Nanobody substitutions against ribosome hibernation promoting factor

A tyrosine on a helix, flanked by loops that carry both charged and nonpolar side chains, marked the site bound in these models. The target was ribosome hibernation promoting factor from Gammaproteobacteria, and the binder was a nanobody. Every structure and outcome here came from computation, and none was measured in an experiment.

Target sequence: MQITITDDGIKVTDALKQYILDKFKRLERITHKTTTIHITLSLENLDQVAKALVHTHGTEFYASAENESLYPAIDTLIDRIEQQINKHKQKIKEKRHDRSEKYGPEESKEL

Starting nanobody: DVQLQASGGGSVQAGGSLRLSCVASQNVDDLDNVGWYRQVPGSQRERVALIAGSKIRYAGSVEGRFTISRDNAKNSIYLQMNNLKPEDSAVYYCRATYGATYWGQGTQVTVSS

The predicted pose of the binder on its target:
């Protein structure tokens, strides 16, 4: 999993970088090994904004979050991304279930 | 951990000026961001001014009257407050982020009519 961080002139210290890396590491459990994550950090007025574009297995997920501080914004951002990924995985599961129901029950219980 | 010490508060007549100082335990350029907040009793702390890398931002209520600055050689940030109004009366706090959020002790600013 590769994480790239871009800013608009705000400072990205080692502490901030490490915080982002640690928080986004939990996505490894629900994404593919080759997942790429692009994070953009910016200042809009007094609000600190974090955006994420996650590309995993041919699907893209994107979210943004803003706060007075980047650390809570990053917390919210990772939660939103995780929710989108889990929602997408649930939709795939429902489609597979629907196909299974269309074929009806097989003859598994006569004997 | 980052330690912050704020000073420079006091009493002043409306239209007057004060300069707040905040000394950090490390170089200000090594911090994610630094800034000033203020609080009137019974209210939440509100943002006054922020330095984030090359960017500086102010609350609309103080823009044009307040100037935030830094002096890395002294590990310090400042808030120059000009044309003070009674509504600027509050406890002022300096704040920094570096892995976490750190607050200085408050310094009281009182502006009388």

Residues are numbered sequentially along each chain, not by an antibody scheme. In the starting model, CDR1 and CDR3 met around that tyrosine, target Y71, and the nearby T13. CDR2 lay against the target's D8–I10 loop and strand residue L43, while framework R47 formed a salt bridge with target D47. Each variant was a single binder substitution, made in and compared with the best design up to that point, called the working design.

Variant 1. D29→S shortened a CDR1 residue whose backbone hydrogen-bonded to target K11. In the model, this appeared to leave the binder much worse at binding, and it was not kept. The complex could not be placed reliably. Serine has the same backbone groups, so the aspartate side chain may have been shaping the loop or favoring the approach to the lysine.

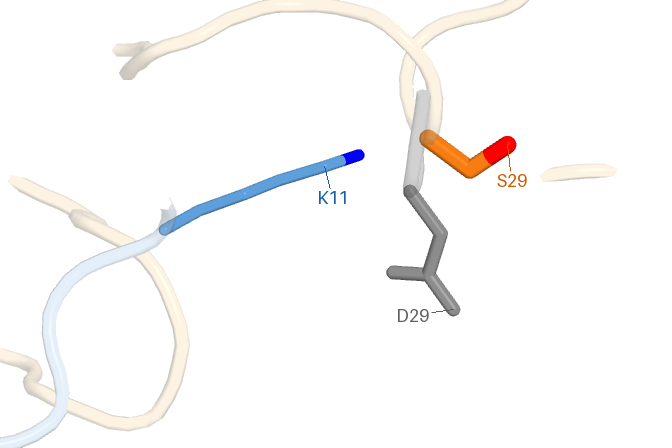
D29→S beside target K11, with the old side chain in gray, the new one in orange and target residues in blue. In every panel, a dashed line is a polar contact in that particular model; the text goes by what most predictions agree on, which may be fewer bonds.

Variant 2. R95→T replaced a CDR3 arginine that only grazed target E68 and S69. The substitution impaired predicted binding and was dropped. No dependable arrangement of the complex emerged. A long, positive side chain plausibly complemented the acidic E68 even without close contact, which threonine could not do.

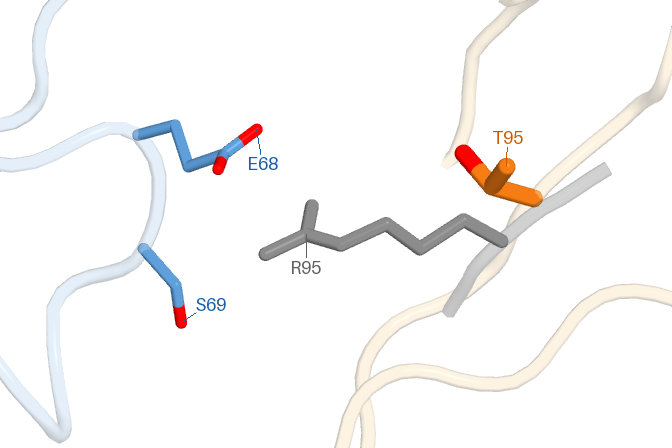
R95→T with target E68 and S69.

Variant 3. L31→F enlarged a CDR1 residue at the fringe of target K11 and T13. Against the working design, it won on predicted binding and was carried forward. The phenylalanine touched the same residues just as lightly, so the contacts did not explain the gain.

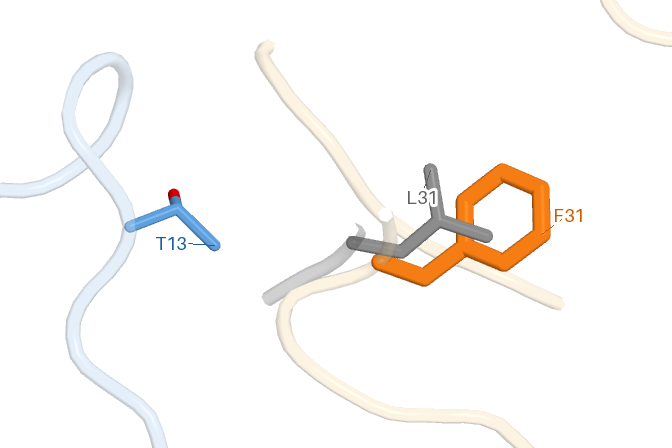
L31→F with target T13.

Variant 4. G99→L added a side chain in CDR3, where the glycine backbone hydrogen-bonded to target Y71. The variant's computed affinity came out far behind that of the working design. Its placement on the target was uncertain. Leucine may have crowded the tyrosine, or prevented a backbone turn that glycine adopts easily.

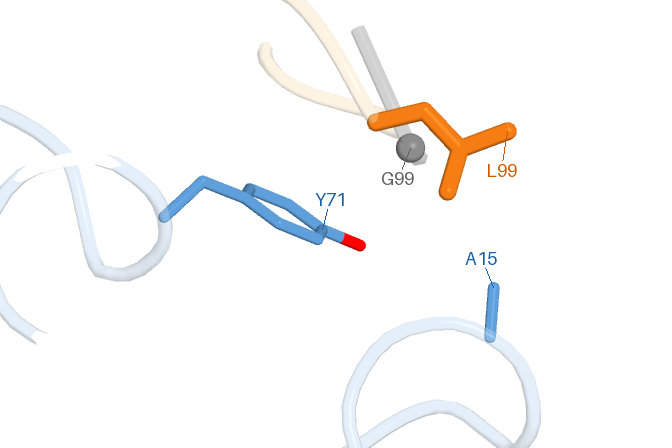
G99→L with target A15 and Y71.

Variant 5. D29→E kept the negative charge but lengthened the CDR1 residue whose backbone bonded to target K11. This appeared to make the binder much weaker in the model, and D29 stayed. Again there was no trustworthy structure of the complex. Since neither serine nor glutamate could stand in, the position probably needed aspartate's particular combination of charge and short reach.

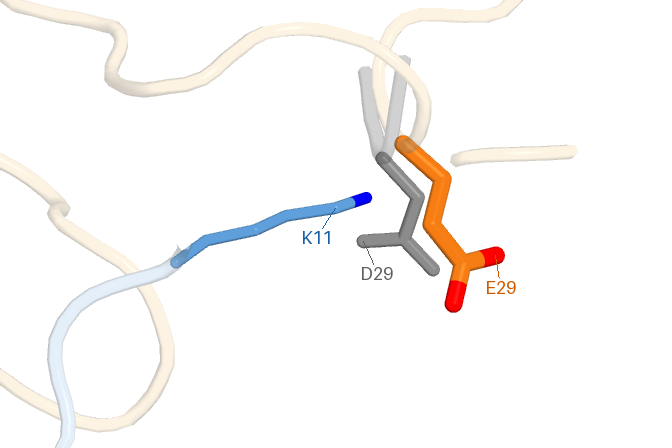
D29→E with target K11.

Variant 6. T97→D put an acid in CDR3, where the threonine of the working design only brushed target S69. It improved predicted binding and joined F31 in the working design. The aspartate hydrogen-bonded to S69, and binder R57 gained contact with target L46. A carboxylate is a good acceptor for a serine hydroxyl, and it likely turned a loose contact into a specific one.

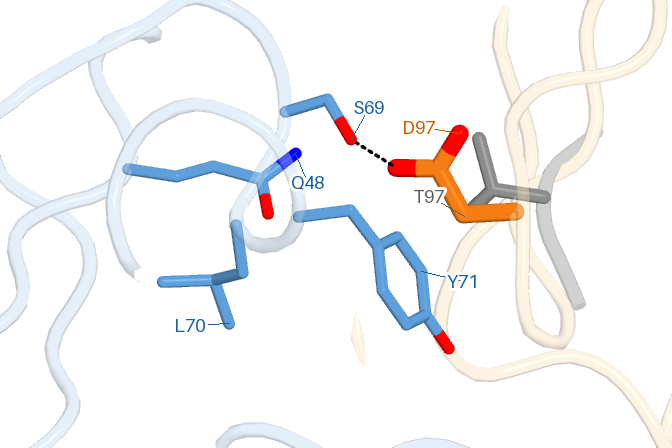
T97→D with target Q48, S69, L70 and Y71.

Variant 7. L50→R introduced a charge in CDR2, where the leucine rested against target L43 and L46. It lost heavily to the working design on predicted binding. The model gave no settled position for the binder. A long, charged side chain was probably hard to accommodate against these nonpolar residues.

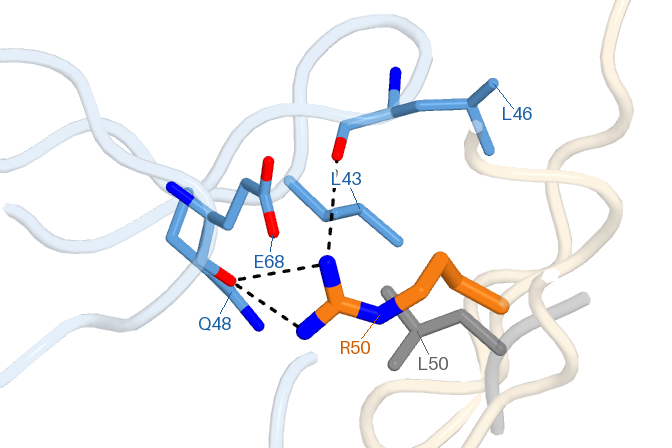
L50→R with target L43, L46, Q48 and E68.

Variant 8. A59→I enlarged a CDR2 residue lying just within reach of target L46. Predicted affinity fell behind that of the working design, so the alanine stayed. Isoleucine remained only marginally in touch with L46. The extra bulk bought no new packing, though the contacts did not show why it did harm.

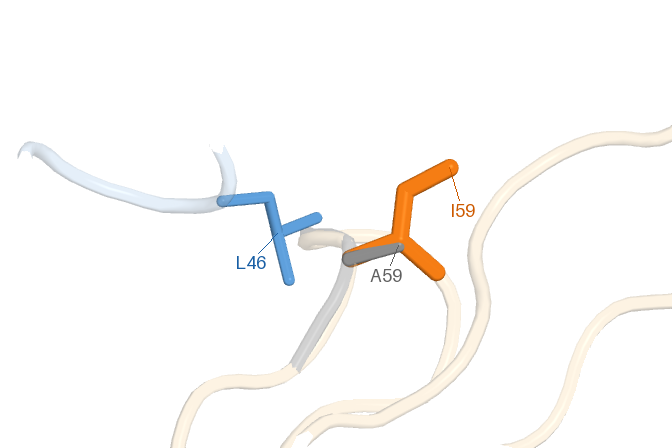
A59→I with target L46.

Variant 9. Y98→F removed the hydroxyl from a CDR3 tyrosine that lay against target T13 and A15. The modelled binder appeared much worse at binding, and the substitution was discarded. The phenylalanine lost that packing and only skimmed Y71, while binder R57 came away from target L46. Although no hydrogen bond from the hydroxyl to the target had been seen, it may have helped hold the ring in place.

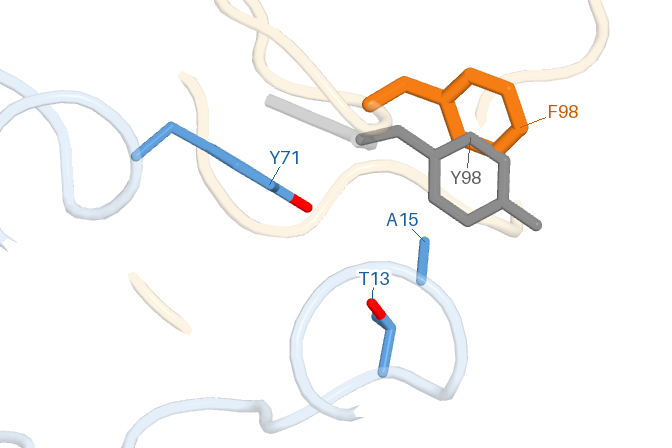
Y98→F with target T13, A15 and Y71.

Variant 10. L50→H placed a polar ring where the CDR2 leucine met target L43 and L46. This sharply impaired predicted binding, and L50 was retained. The binder shifted on the target, leaving the histidine in faint contact with G9. Binder Y37 and D32 found new backbone hydrogen bonds, but D32 lost its bond to target Y71 and its packing against T13 and L16. The leucine had probably helped to seat the whole interface.

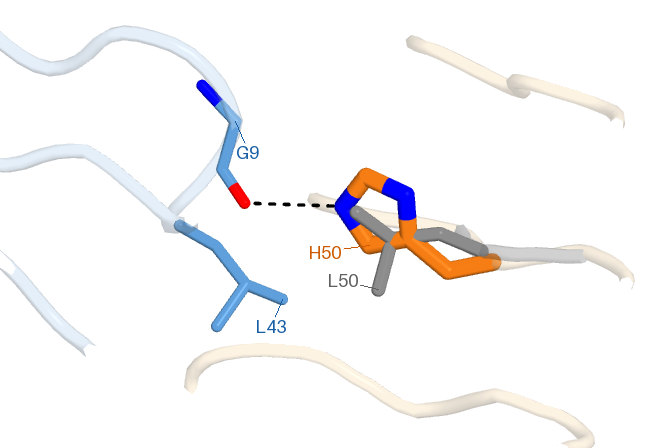
L50→H with target G9 and L43, the old binder laid onto the new pose.

Variant 11. L50→F offered target L43 and L46 a larger nonpolar partner than the leucine they had contacted. Set against the working design, it was predicted to lose by a wide margin. The ring still met both residues, but the surrounding hydrogen bonds rearranged: new ones formed to the target backbone, while binder N33 lost target Q48 and binder R95 lost the backbone of E68. Together with the arginine and histidine results, this suggested that leucine's size and shape mattered as well as its nonpolar character.

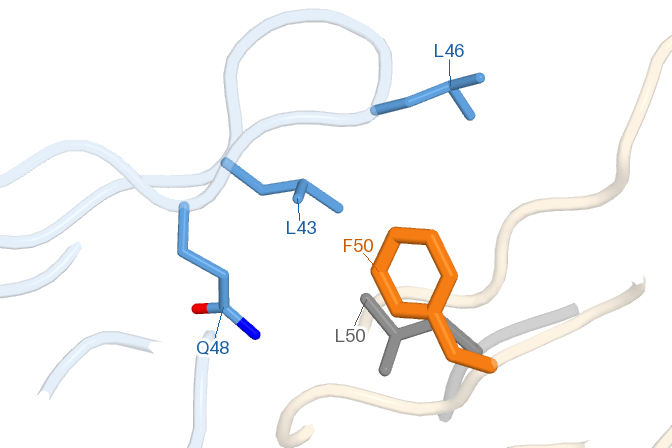
L50→F with target L43, L46 and Q48.

Variant 12. N33→Q lengthened a CDR1 amide that hydrogen-bonded to target Q48. Its computed affinity came out behind, and the working design was unchanged. Glutamine kept the Q48 bond and added one to the backbone of E68, and binder D32 gained one to the backbone of T13. However, binder R57 lost contact with target L46. The added bonds may not have repaid that loss and the cost of ordering a longer side chain.

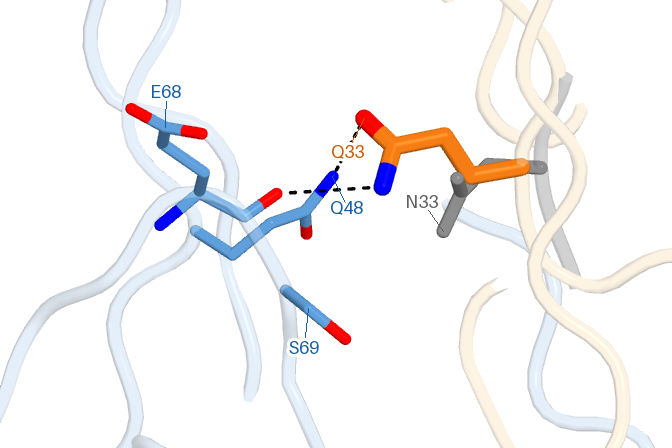
N33→Q with target Q48, E68 and S69.

Variant 13. D32→F replaced the CDR1 aspartate that hydrogen-bonded to target T13 and Y71 and nestled against them and L16. The model indicated much poorer binding, and the substitution was set aside. The binder could not be positioned with confidence. A phenyl ring cannot replace those hydrogen bonds and was probably too large for the space.

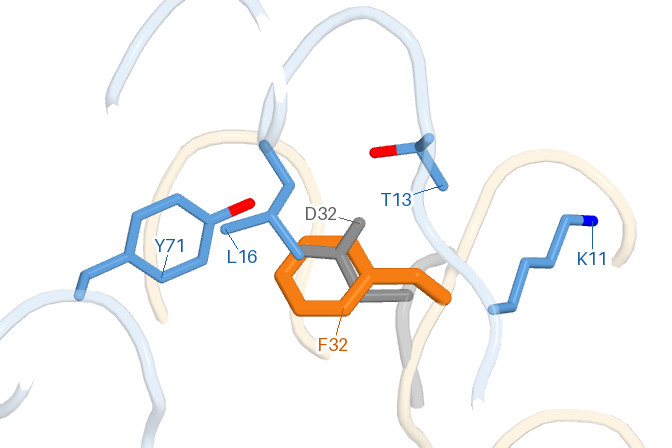
D32→F with target K11, T13, L16 and Y71, the variant laid onto the earlier design's pose.

Variant 14. D32→S put a small polar residue in place of the same aspartate, among target T13, L16 and Y71. It greatly impaired predicted binding and was not adopted. Serine made only glancing contact with those residues and K11, and binder R57 lost target L46. New salt bridges, from binder D29 to target K11 and binder R95 to target E68, did not compensate. Serine was likely too short to link T13 and Y71.

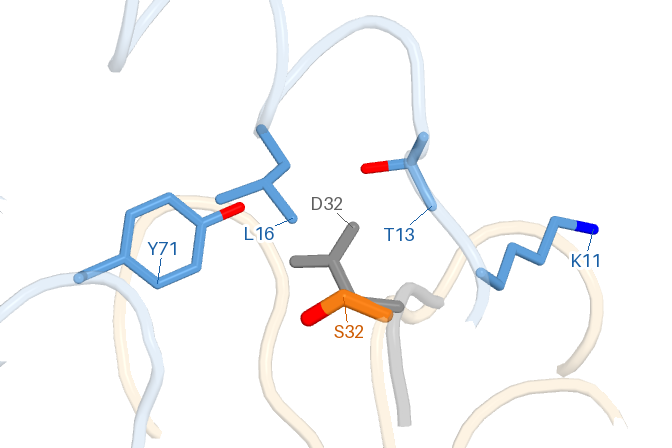
D32→S with target K11, T13, L16 and Y71.

Variant 15. D97→S removed the CDR3 carboxylate that hydrogen-bonded to target S69. Against the working design, it lost badly on predicted binding, so D97 remained. The serine sat loosely near S69 and Y71, although binder R95 picked up a bond to S69 and binder D32 one to the backbone of T13. With threonine and serine both trailing aspartate, this position appeared to favor a carboxylate over a hydroxyl.

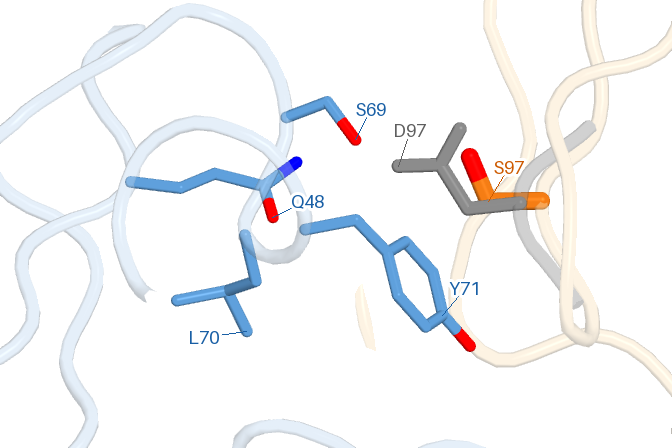
D97→S with target Q48, S69, L70 and Y71.

Variant 16. K55→H changed a CDR2 lysine that formed a salt bridge with target D8, hydrogen-bonded to its backbone and lay along D8, G9 and L43. Predicted affinity came out about even, and the working design kept the lysine. Histidine hydrogen-bonded to both the backbone and side chain of D8 and contacted G9, I10 and L43, while binder A52 lost touch with I10. A suitable hydrogen-bond donor could apparently stand in for the salt bridge.

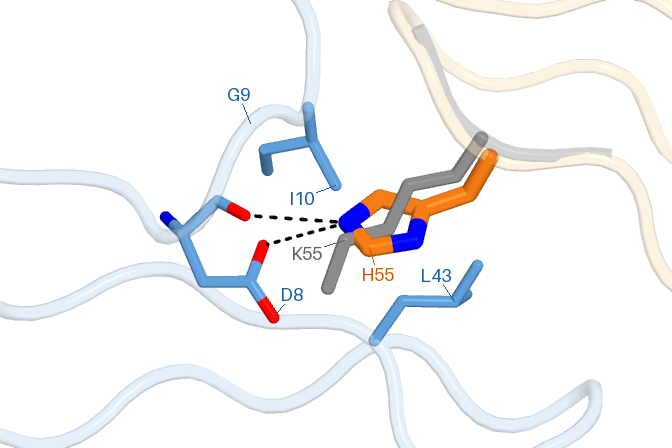
K55→H with target D8, G9, I10 and L43.

Variant 17. D32→I put a branched, nonpolar side chain where aspartate bonded to target T13 and Y71 and contacted L16. The binder appeared far weaker in the model, and D32 stayed. Isoleucine packed against L16 and Y71 but made no hydrogen bonds. Binder R95 gained a salt bridge to target E68, yet the links from binder N33 to Q48, Y98 to A15 and G99 to Y71 were lost. All the replacements at this position pointed to the carboxylate as an anchor that packing alone could not replace.

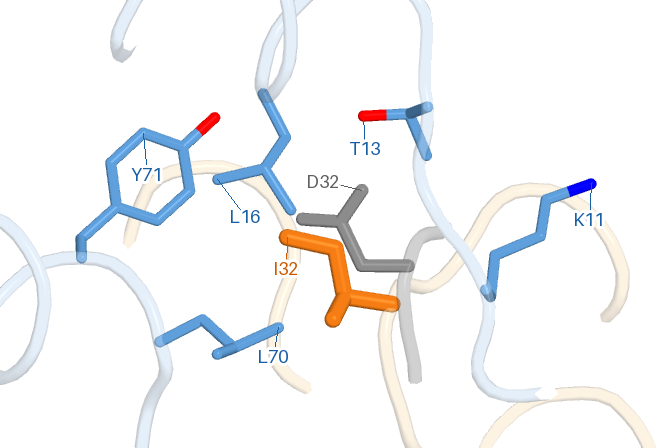
D32→I with target K11, T13, L16, L70 and Y71.

Variant 18. A52→F greatly enlarged a CDR2 residue that had contacted only target I10. It improved predicted binding and became part of the working design. The ring reached target I10, K11, L43, Q48 and L70, although binder N33 gave up its hydrogen bond to Q48. Phenylalanine probably filled a largely nonpolar hollow that alanine had left empty.

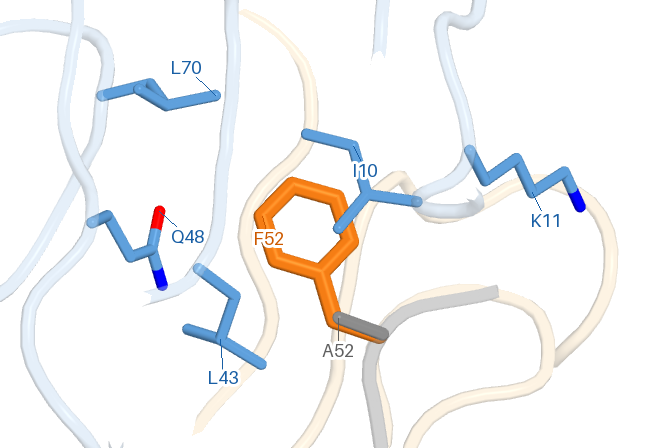
A52→F with target I10, K11, L43, Q48 and L70.

Variant 19. K55→E reversed the charge of the CDR2 lysine that paired with target D8 and lay against G9 and L43. It fell far short of the working design on predicted binding and was not kept. No reliable model of the complex resulted. Glutamate would be expected to repel D8, and it could not donate the hydrogen bonds that lysine and histidine both supplied.

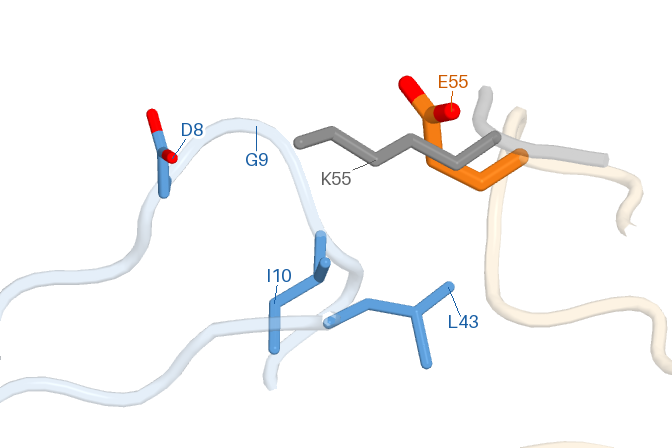
K55→E with target D8, G9, I10 and L43.

The best design overall was variant 18, which carried L31→F, T97→D and A52→F. Its interface was modelled with confidence, and it was predicted to bind far better than the starting nanobody.

Final sequence: DVQLQASGGGSVQAGGSLRLSCVASQNVDDFDNVGWYRQVPGSQRERVALIFGSKIRYAGSVEGRFTISRDNAKNSIYLQMNNLKPEDSAVYYCRADYGATYWGQGTQVTVSS

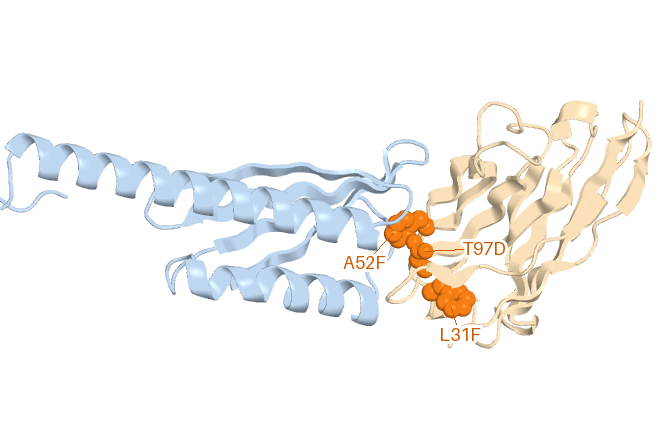
The final complex, with the target in pale blue, the binder in pale orange and side chains that differ from the start as orange spheres.

Around target T13 and Y71, the predictions favored a precise fit: aspartate at binder position 32 to bond to both, glycine at 99 against Y71, and tyrosine at 98 beside A15. At the target's E68–S69 loop they favored aspartate at 97 and arginine at 95. Near target K11 they favored aspartate at 29 and phenylalanine at 31, for reasons the contacts left unclear.

On the CDR2 side, the predictions favored an aromatic ring at 52, between target I10, L43 and L70, and leucine at 50, against L43 and L46. Target D8 was best served by a donor at 55, either lysine or histidine. Binder R47 and R57 also contacted the target around L46, but were never varied.

The models argued against an acid facing D8, a charge or ring at 50, extra bulk at 33, 59 or 99, and giving up the aspartates at 29, 32 and 97. New hydrogen bonds and salt bridges appeared in several variants predicted to bind worse, so added contacts were a poor guide when existing ones had been disturbed.